# Fitting a helical minibinder to a Novosphingobium lysozyme inhibitor domain

The starting design is a 65-residue, four-helix minibinder set against a C-type lysozyme inhibitor domain-containing protein from Novosphingobium. All structures and binding effects here are predicted by computation; none is measured in a laboratory.

Target sequence: MLRTSLACLVTLAALATGAQEAHAQARRQIFVQNACSRPLRVLLDYTDHKGLHDQGWYYFNPRESSYLRSPAGDKLTQIEDIPLYAYAETTDTGRKLHWQGNGPEMKRDGGIYRSMPLTTKVDGDGDILARITCD

Starting binder: SIEEAIDSMSDEEYAEFRQQFLDAFEEKQKAYGSDDPSYDREFMEGMLKELTRKQFLKLFQNIFL

The binder's helix 2 lies along the target's Lys50 and Leu52. From helix 3, Tyr39 hydrogen-bonds to the target's Asp45, while Phe43 rests against its Asp45, Leu52, Tyr85, Pro104 and Met106. In helix 4, Lys58 forms salt bridges with the target's Glu80 and Asp81. Binder residues Phe17, Phe60 and Leu65 meet the target's N-terminal helix at Leu9 and Ala13.

Each trial mutates the best design so far and is compared with it.

## Around the target's strands and the Pro83 loop

The first trial, Leu59His, makes the modelled interaction much weaker. Leu59 only grazes the target's Thr47, Ile79 and Ile82, yet with histidine there is no reliable placement for the binder. A polar ring may be a poor fit for these largely nonpolar surroundings, or may disturb the binder's own packing.

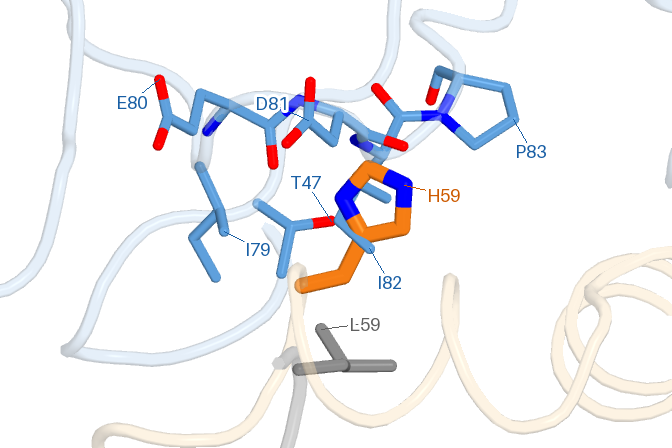
Leu59His overlaid on the earlier pose near the target's Thr47, Ile79 and Ile82, with the old side chain gray, the new one orange and target residues blue. The close-ups each come from a single predicted structure, whose polar contacts are dashed; the text follows the consensus of the predictions, so the two can differ.

With Asp23Asn, Phe25Leu and Met47Ala together, the design is far less likely to bind, by the model, and its position becomes uncertain. Asp23 has no regular partner, but Phe25 covers the target's Leu52 and Met47 its Tyr85. Shrinking both plausibly removes useful hydrophobic surface, though no one mutation can be blamed.

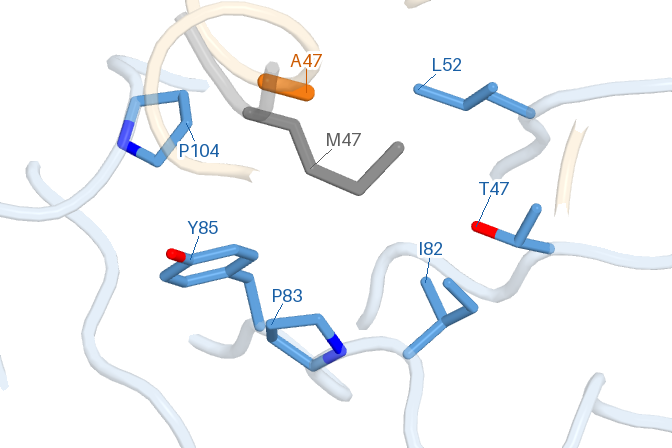
Met47Ala with the target's Ile82, Pro83 and Tyr85.

Ala5Glu leaves the modelled interaction about the same. The longer side chain reaches the target's Leu9, which alanine does not consistently touch, but without evident benefit.

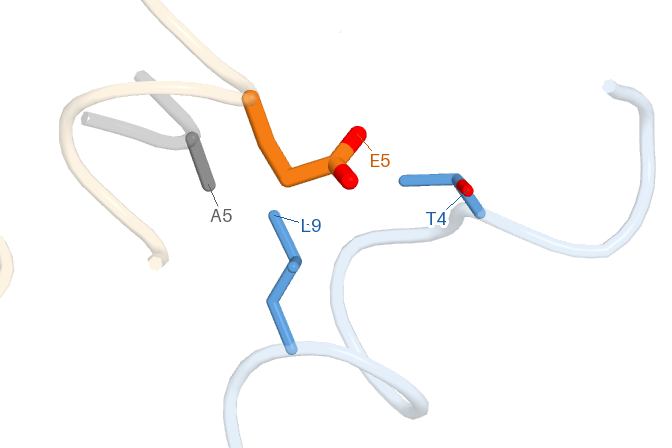
Ala5Glu beside the target's Thr4 and Leu9.

Met44Arg weakens the modelled interaction. Methionine just brushes the target's Thr47, whereas arginine leans on its Leu52, and the binder's Asp40 and Phe43 lose contact with that leucine. A bulky, charged group seems to displace better packing.

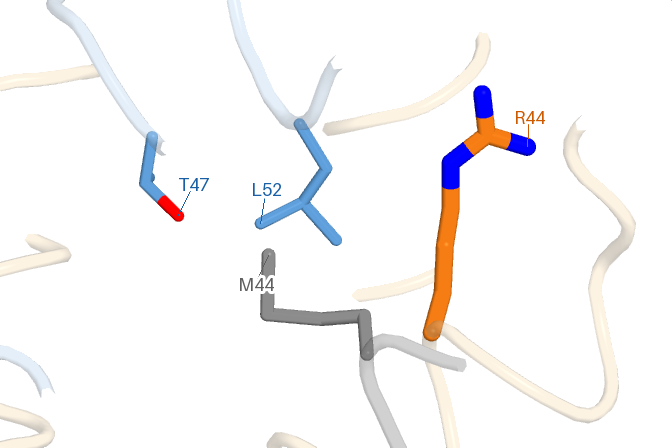
Met44Arg near the target's Thr47 and Leu52.

Combining Ile2Gln, Tyr39Glu and Leu51Phe makes binding much less likely, by the model. No dependable pose remains. Ile2 has no lasting target contact at this stage, but Leu51 sits on the target's Pro83, and Tyr39 bonds to its Asp45 and packs against Met106 and Lys107. Glutamate at 39 could be repelled by Asp45, although the three effects cannot be separated.

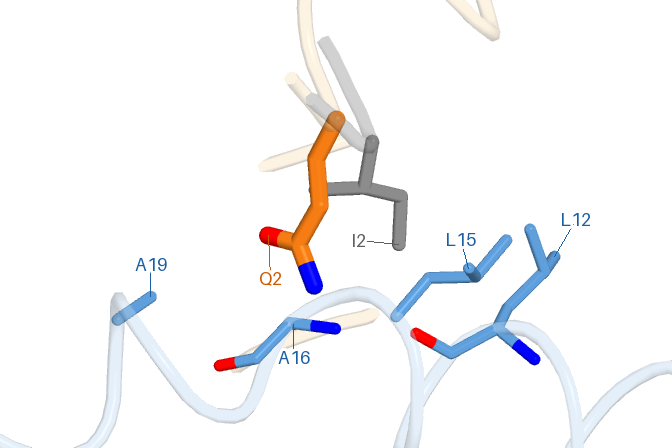
Ile2Gln overlaid on the earlier pose near the target's Leu12, Leu15 and Ala16.

Leu51Tyr alone gives a far weaker modelled interaction. Leucine's fit against the target's Pro83 gives way to an unsettled complex. Since the previous trial put phenylalanine here, both results are consistent with too little room for an aromatic ring.

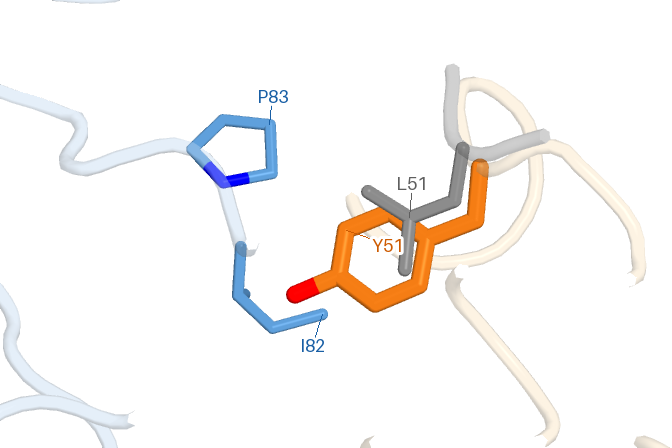
Leu51Tyr next to the target's Ile82 and Pro83.

## The target's N-terminal end and His49 loop

Ala5Glu returns alongside Gln20Glu and Tyr32Glu, and the modelled interaction gets stronger. Gln20 only skims the target's Ser5; Glu20 packs against it, forms a salt bridge with Arg3 and hydrogen-bonds to the Leu6 backbone. Glu5 again meets the target's Leu9, while Glu32 touches its Lys50 more lightly than tyrosine does. Acidic groups near Arg3 and Lys50 make chemical sense, but only Ala5Glu has been tried alone, with no effect. All three mutations carry forward.

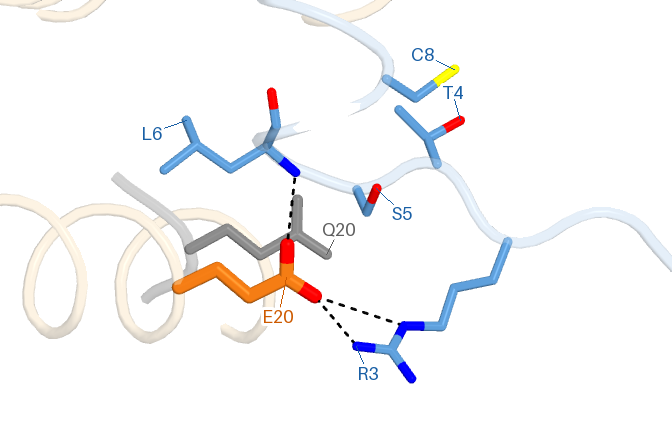
Gln20Glu with the target's Arg3, Ser5 and Leu6.

After Gln61Val, the design is about as likely to bind as before, by the model. Valine turns a glancing contact with the target's His23 into closer packing, which apparently adds little, so glutamine stays.

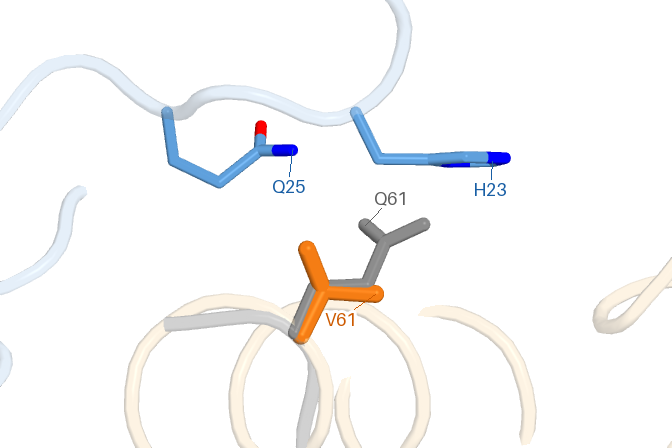
Gln61Val beside the target's His23 and Gln25.

Ile63Leu strengthens the modelled interaction and joins the best design so far. Both side chains lightly touch the target's Thr47, Asp48 and His49, with leucine trading Ile79 for Gly51. Elsewhere, the binder's Lys28 and Tyr39 gain hydrogen bonds to the target's backbone at His49 and Lys107, respectively. Moving the side chain's branch point may let the binder seat better.

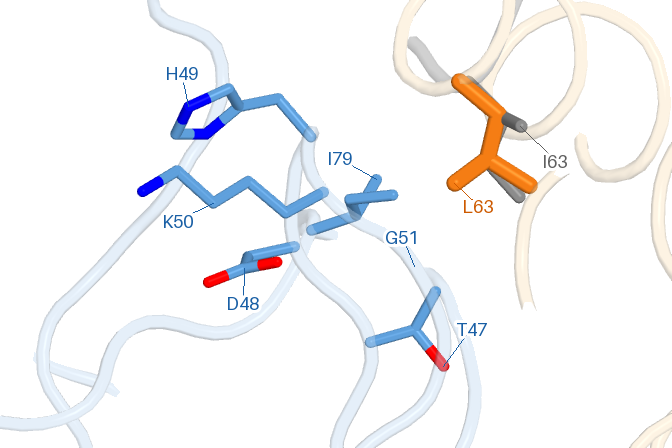
Ile63Leu along the target's Thr47, Asp48, His49 and Gly51.

Phe17Tyr makes the design less likely to bind, by the model. Phenylalanine now spans the target's Ser5, Leu6 and Leu9, but tyrosine keeps only Leu6. Further along helix 2, Phe25 leaves the target's Leu52, and Lys28 loses its His49 and Lys50. The added hydroxyl probably sits poorly among the leucines, and a new salt bridge from binder Glu42 to target Lys107 does not compensate.

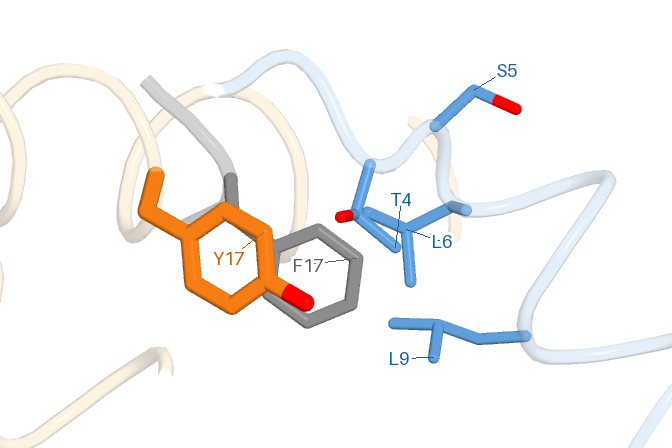
Phe17Tyr against the target's Ser5, Leu6 and Leu9.

The modelled interaction gets weaker with Glu20Tyr, Gly46Ser and Asn62Thr. Tyr20 gives up the salt bridge to the target's Arg3 and the bond to its Leu6 backbone. Ser46 packs more closely on the target's Pro104, while Thr62 keeps Ile79 and adds His49 but drops the hydrogen bond to Arg27. The binder shifts, and its Phe25 and Lys28 slip as in the last trial. The lost polar bonds may matter, but no mutation is isolated.

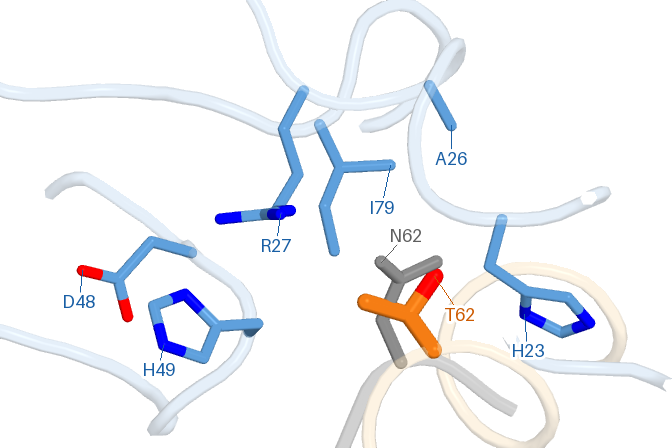
Asn62Thr among the target's Arg27, His49 and Ile79.

## Tyr85, Leu52 and the edges of the interface

Glu50Ser lowers the likelihood of binding, by the model. Serine hydrogen-bonds to the target's Tyr85, which Glu50 by now scarcely reaches. However, the binder's Phe25 again leaves the target's Leu52, and Lys28 releases its His49 and Lys50. Removing the negative charge may alter how the binder sits, though the local contacts do not show how.

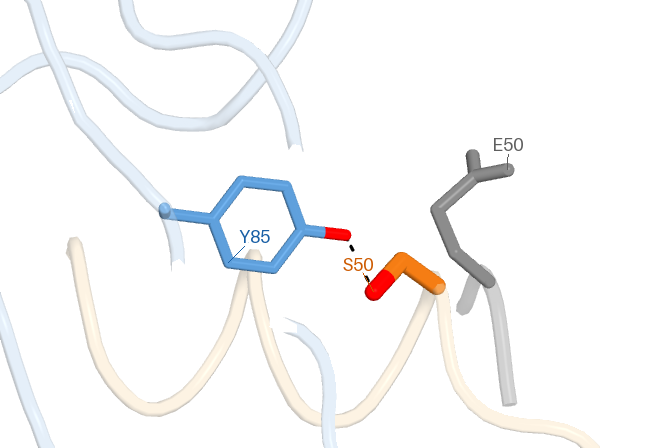
Glu50Ser facing the target's Tyr85.

Ile2Val makes no real difference to the modelled interaction. Isoleucine now rests on the target's Ala13, while the shorter valine just brushes Leu12, suggesting that this contact contributes little.

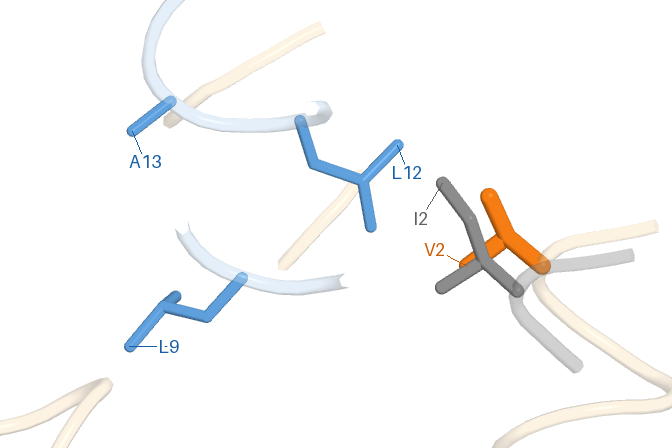
Ile2Val near the target's Leu9, Leu12 and Ala13.

With Asp40Ala, the design is more likely to bind, by the model, and the mutation is kept. Both residues pack against the target's Leu52, but alanine does so without pressing a charge onto a hydrophobic side chain, a likely reason for the gain. The binder's Met47 also picks up the target's Ile82 and Leu63 settles on its His49, although Tyr39 loses its bond to the Lys107 backbone.

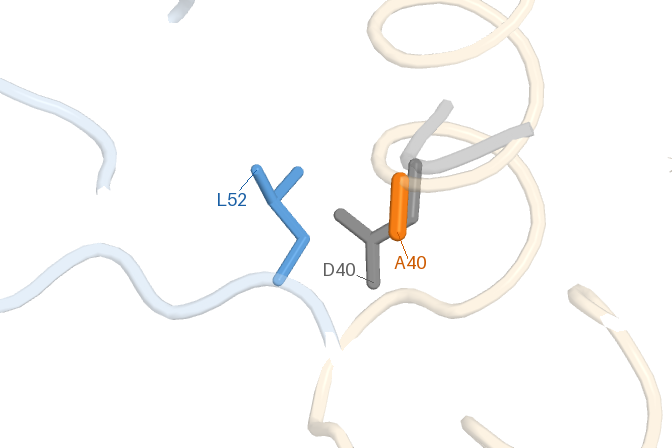
Asp40Ala against the target's Leu52.

The modelled interaction holds roughly level with Glu16Met. Glutamate has a salt bridge to the target's Arg3, and methionine finds no consistent partner, so this particular ion pair appears dispensable.

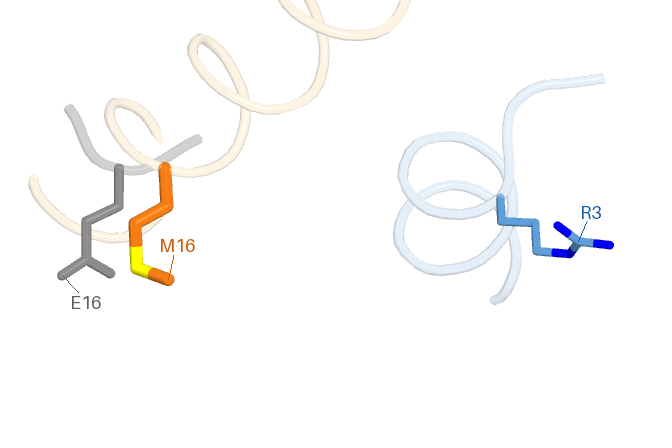
Glu16Met near the target's Arg3.

Leu65Phe leaves the design about as likely to bind, by the model. Either side chain covers the target's Ala13, so the binder's tail seems to accept extra bulk. A few contacts lapse, including binder Phe25 with target Leu52, at no clear cost.

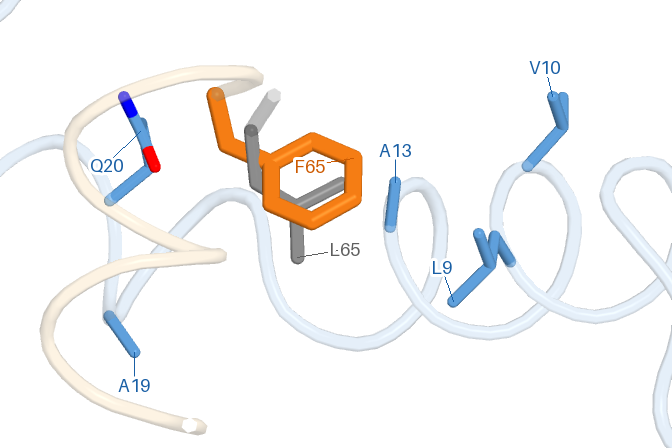
Leu65Phe by the target's Val10 and Ala13.

Glu50Asp produces little change in the modelled interaction. Like serine, aspartate hydrogen-bonds to the target's Tyr85, but it keeps the negative charge. The comparison suggests that charge matters more here than that bond. Glutamate remains.

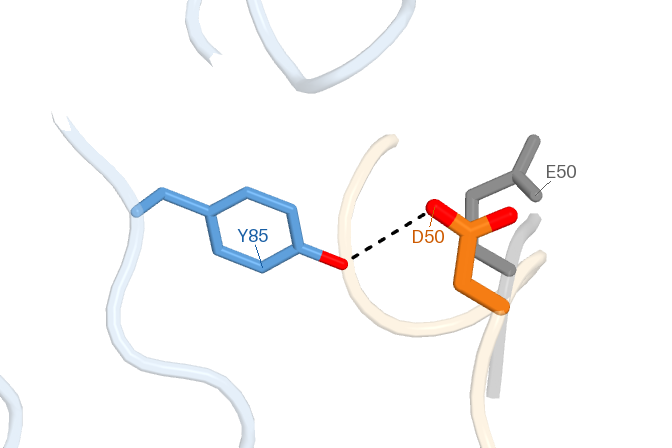
Glu50Asp facing the target's Tyr85.

Gln29Lys makes the modelled interaction much weaker. Lysine retains glutamine's hydrogen bond to the target's Leu52 backbone but no longer packs against that residue. Binder Phe25 also loses Leu52, Lys28 loses the target's His49 backbone, and Glu32 loses its Lys50. A positive charge near that lysine may loosen this whole stretch of helix 2.

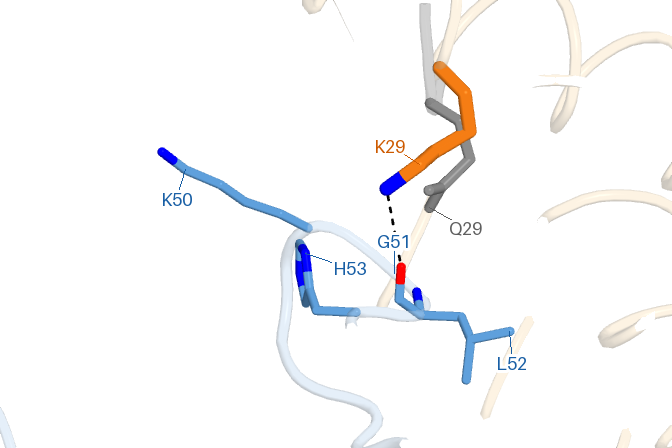
Gln29Lys alongside the target's Lys50, Gly51 and Leu52.

## What this target wants

The best design overall carries Ala5Glu, Gln20Glu, Tyr32Glu, Asp40Ala and Ile63Leu. It is far more likely to bind than the starting design, by the model, and its interface is predicted with confidence.

Final binder: SIEEEIDSMSDEEYAEFRQEFLDAFEEKQKAEGSDDPSYAREFMEGMLKELTRKQFLKLFQNLFL

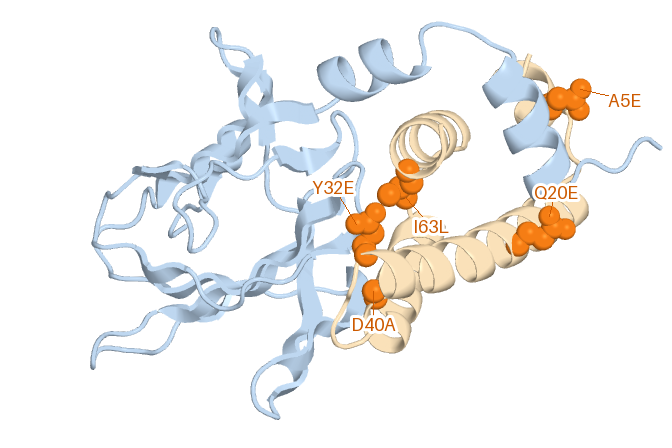
The final complex, with the target pale blue, the binder pale orange and side chains that differ from the start shown as orange spheres.

The predictions favor uncharged packing around the target's Leu52, supplied by binder Phe25, Gln29, Ala40 and Phe43, with a small nonpolar residue at 40. Next to it, Lys28 and Gln29 bond to the target's backbone, and leucine suits position 63 beside the target's His49. They also favor leucine at binder positions 51 and 59, and phenylalanine at 17 against the target's Leu6 and Leu9.

An acidic side chain is preferred to serine at binder position 50. Glutamates at 20 and 32, and keeping Tyr39 and Met47, have support only from combined mutations. Binder Lys58 still pairs with the target's Glu80 and Asp81, but is never varied. Positions 2, 5, 16, 61 and 65 tolerate the single substitutions tried.

The predictions argue against positive charge at binder positions 29 and 44, aspartate at 40, an aromatic ring at 51, histidine at 59 and tyrosine at 17. A new contact alone does not ensure a stronger modelled interaction, especially if helix 2 loses its hold on the target's His49 to Leu52 stretch.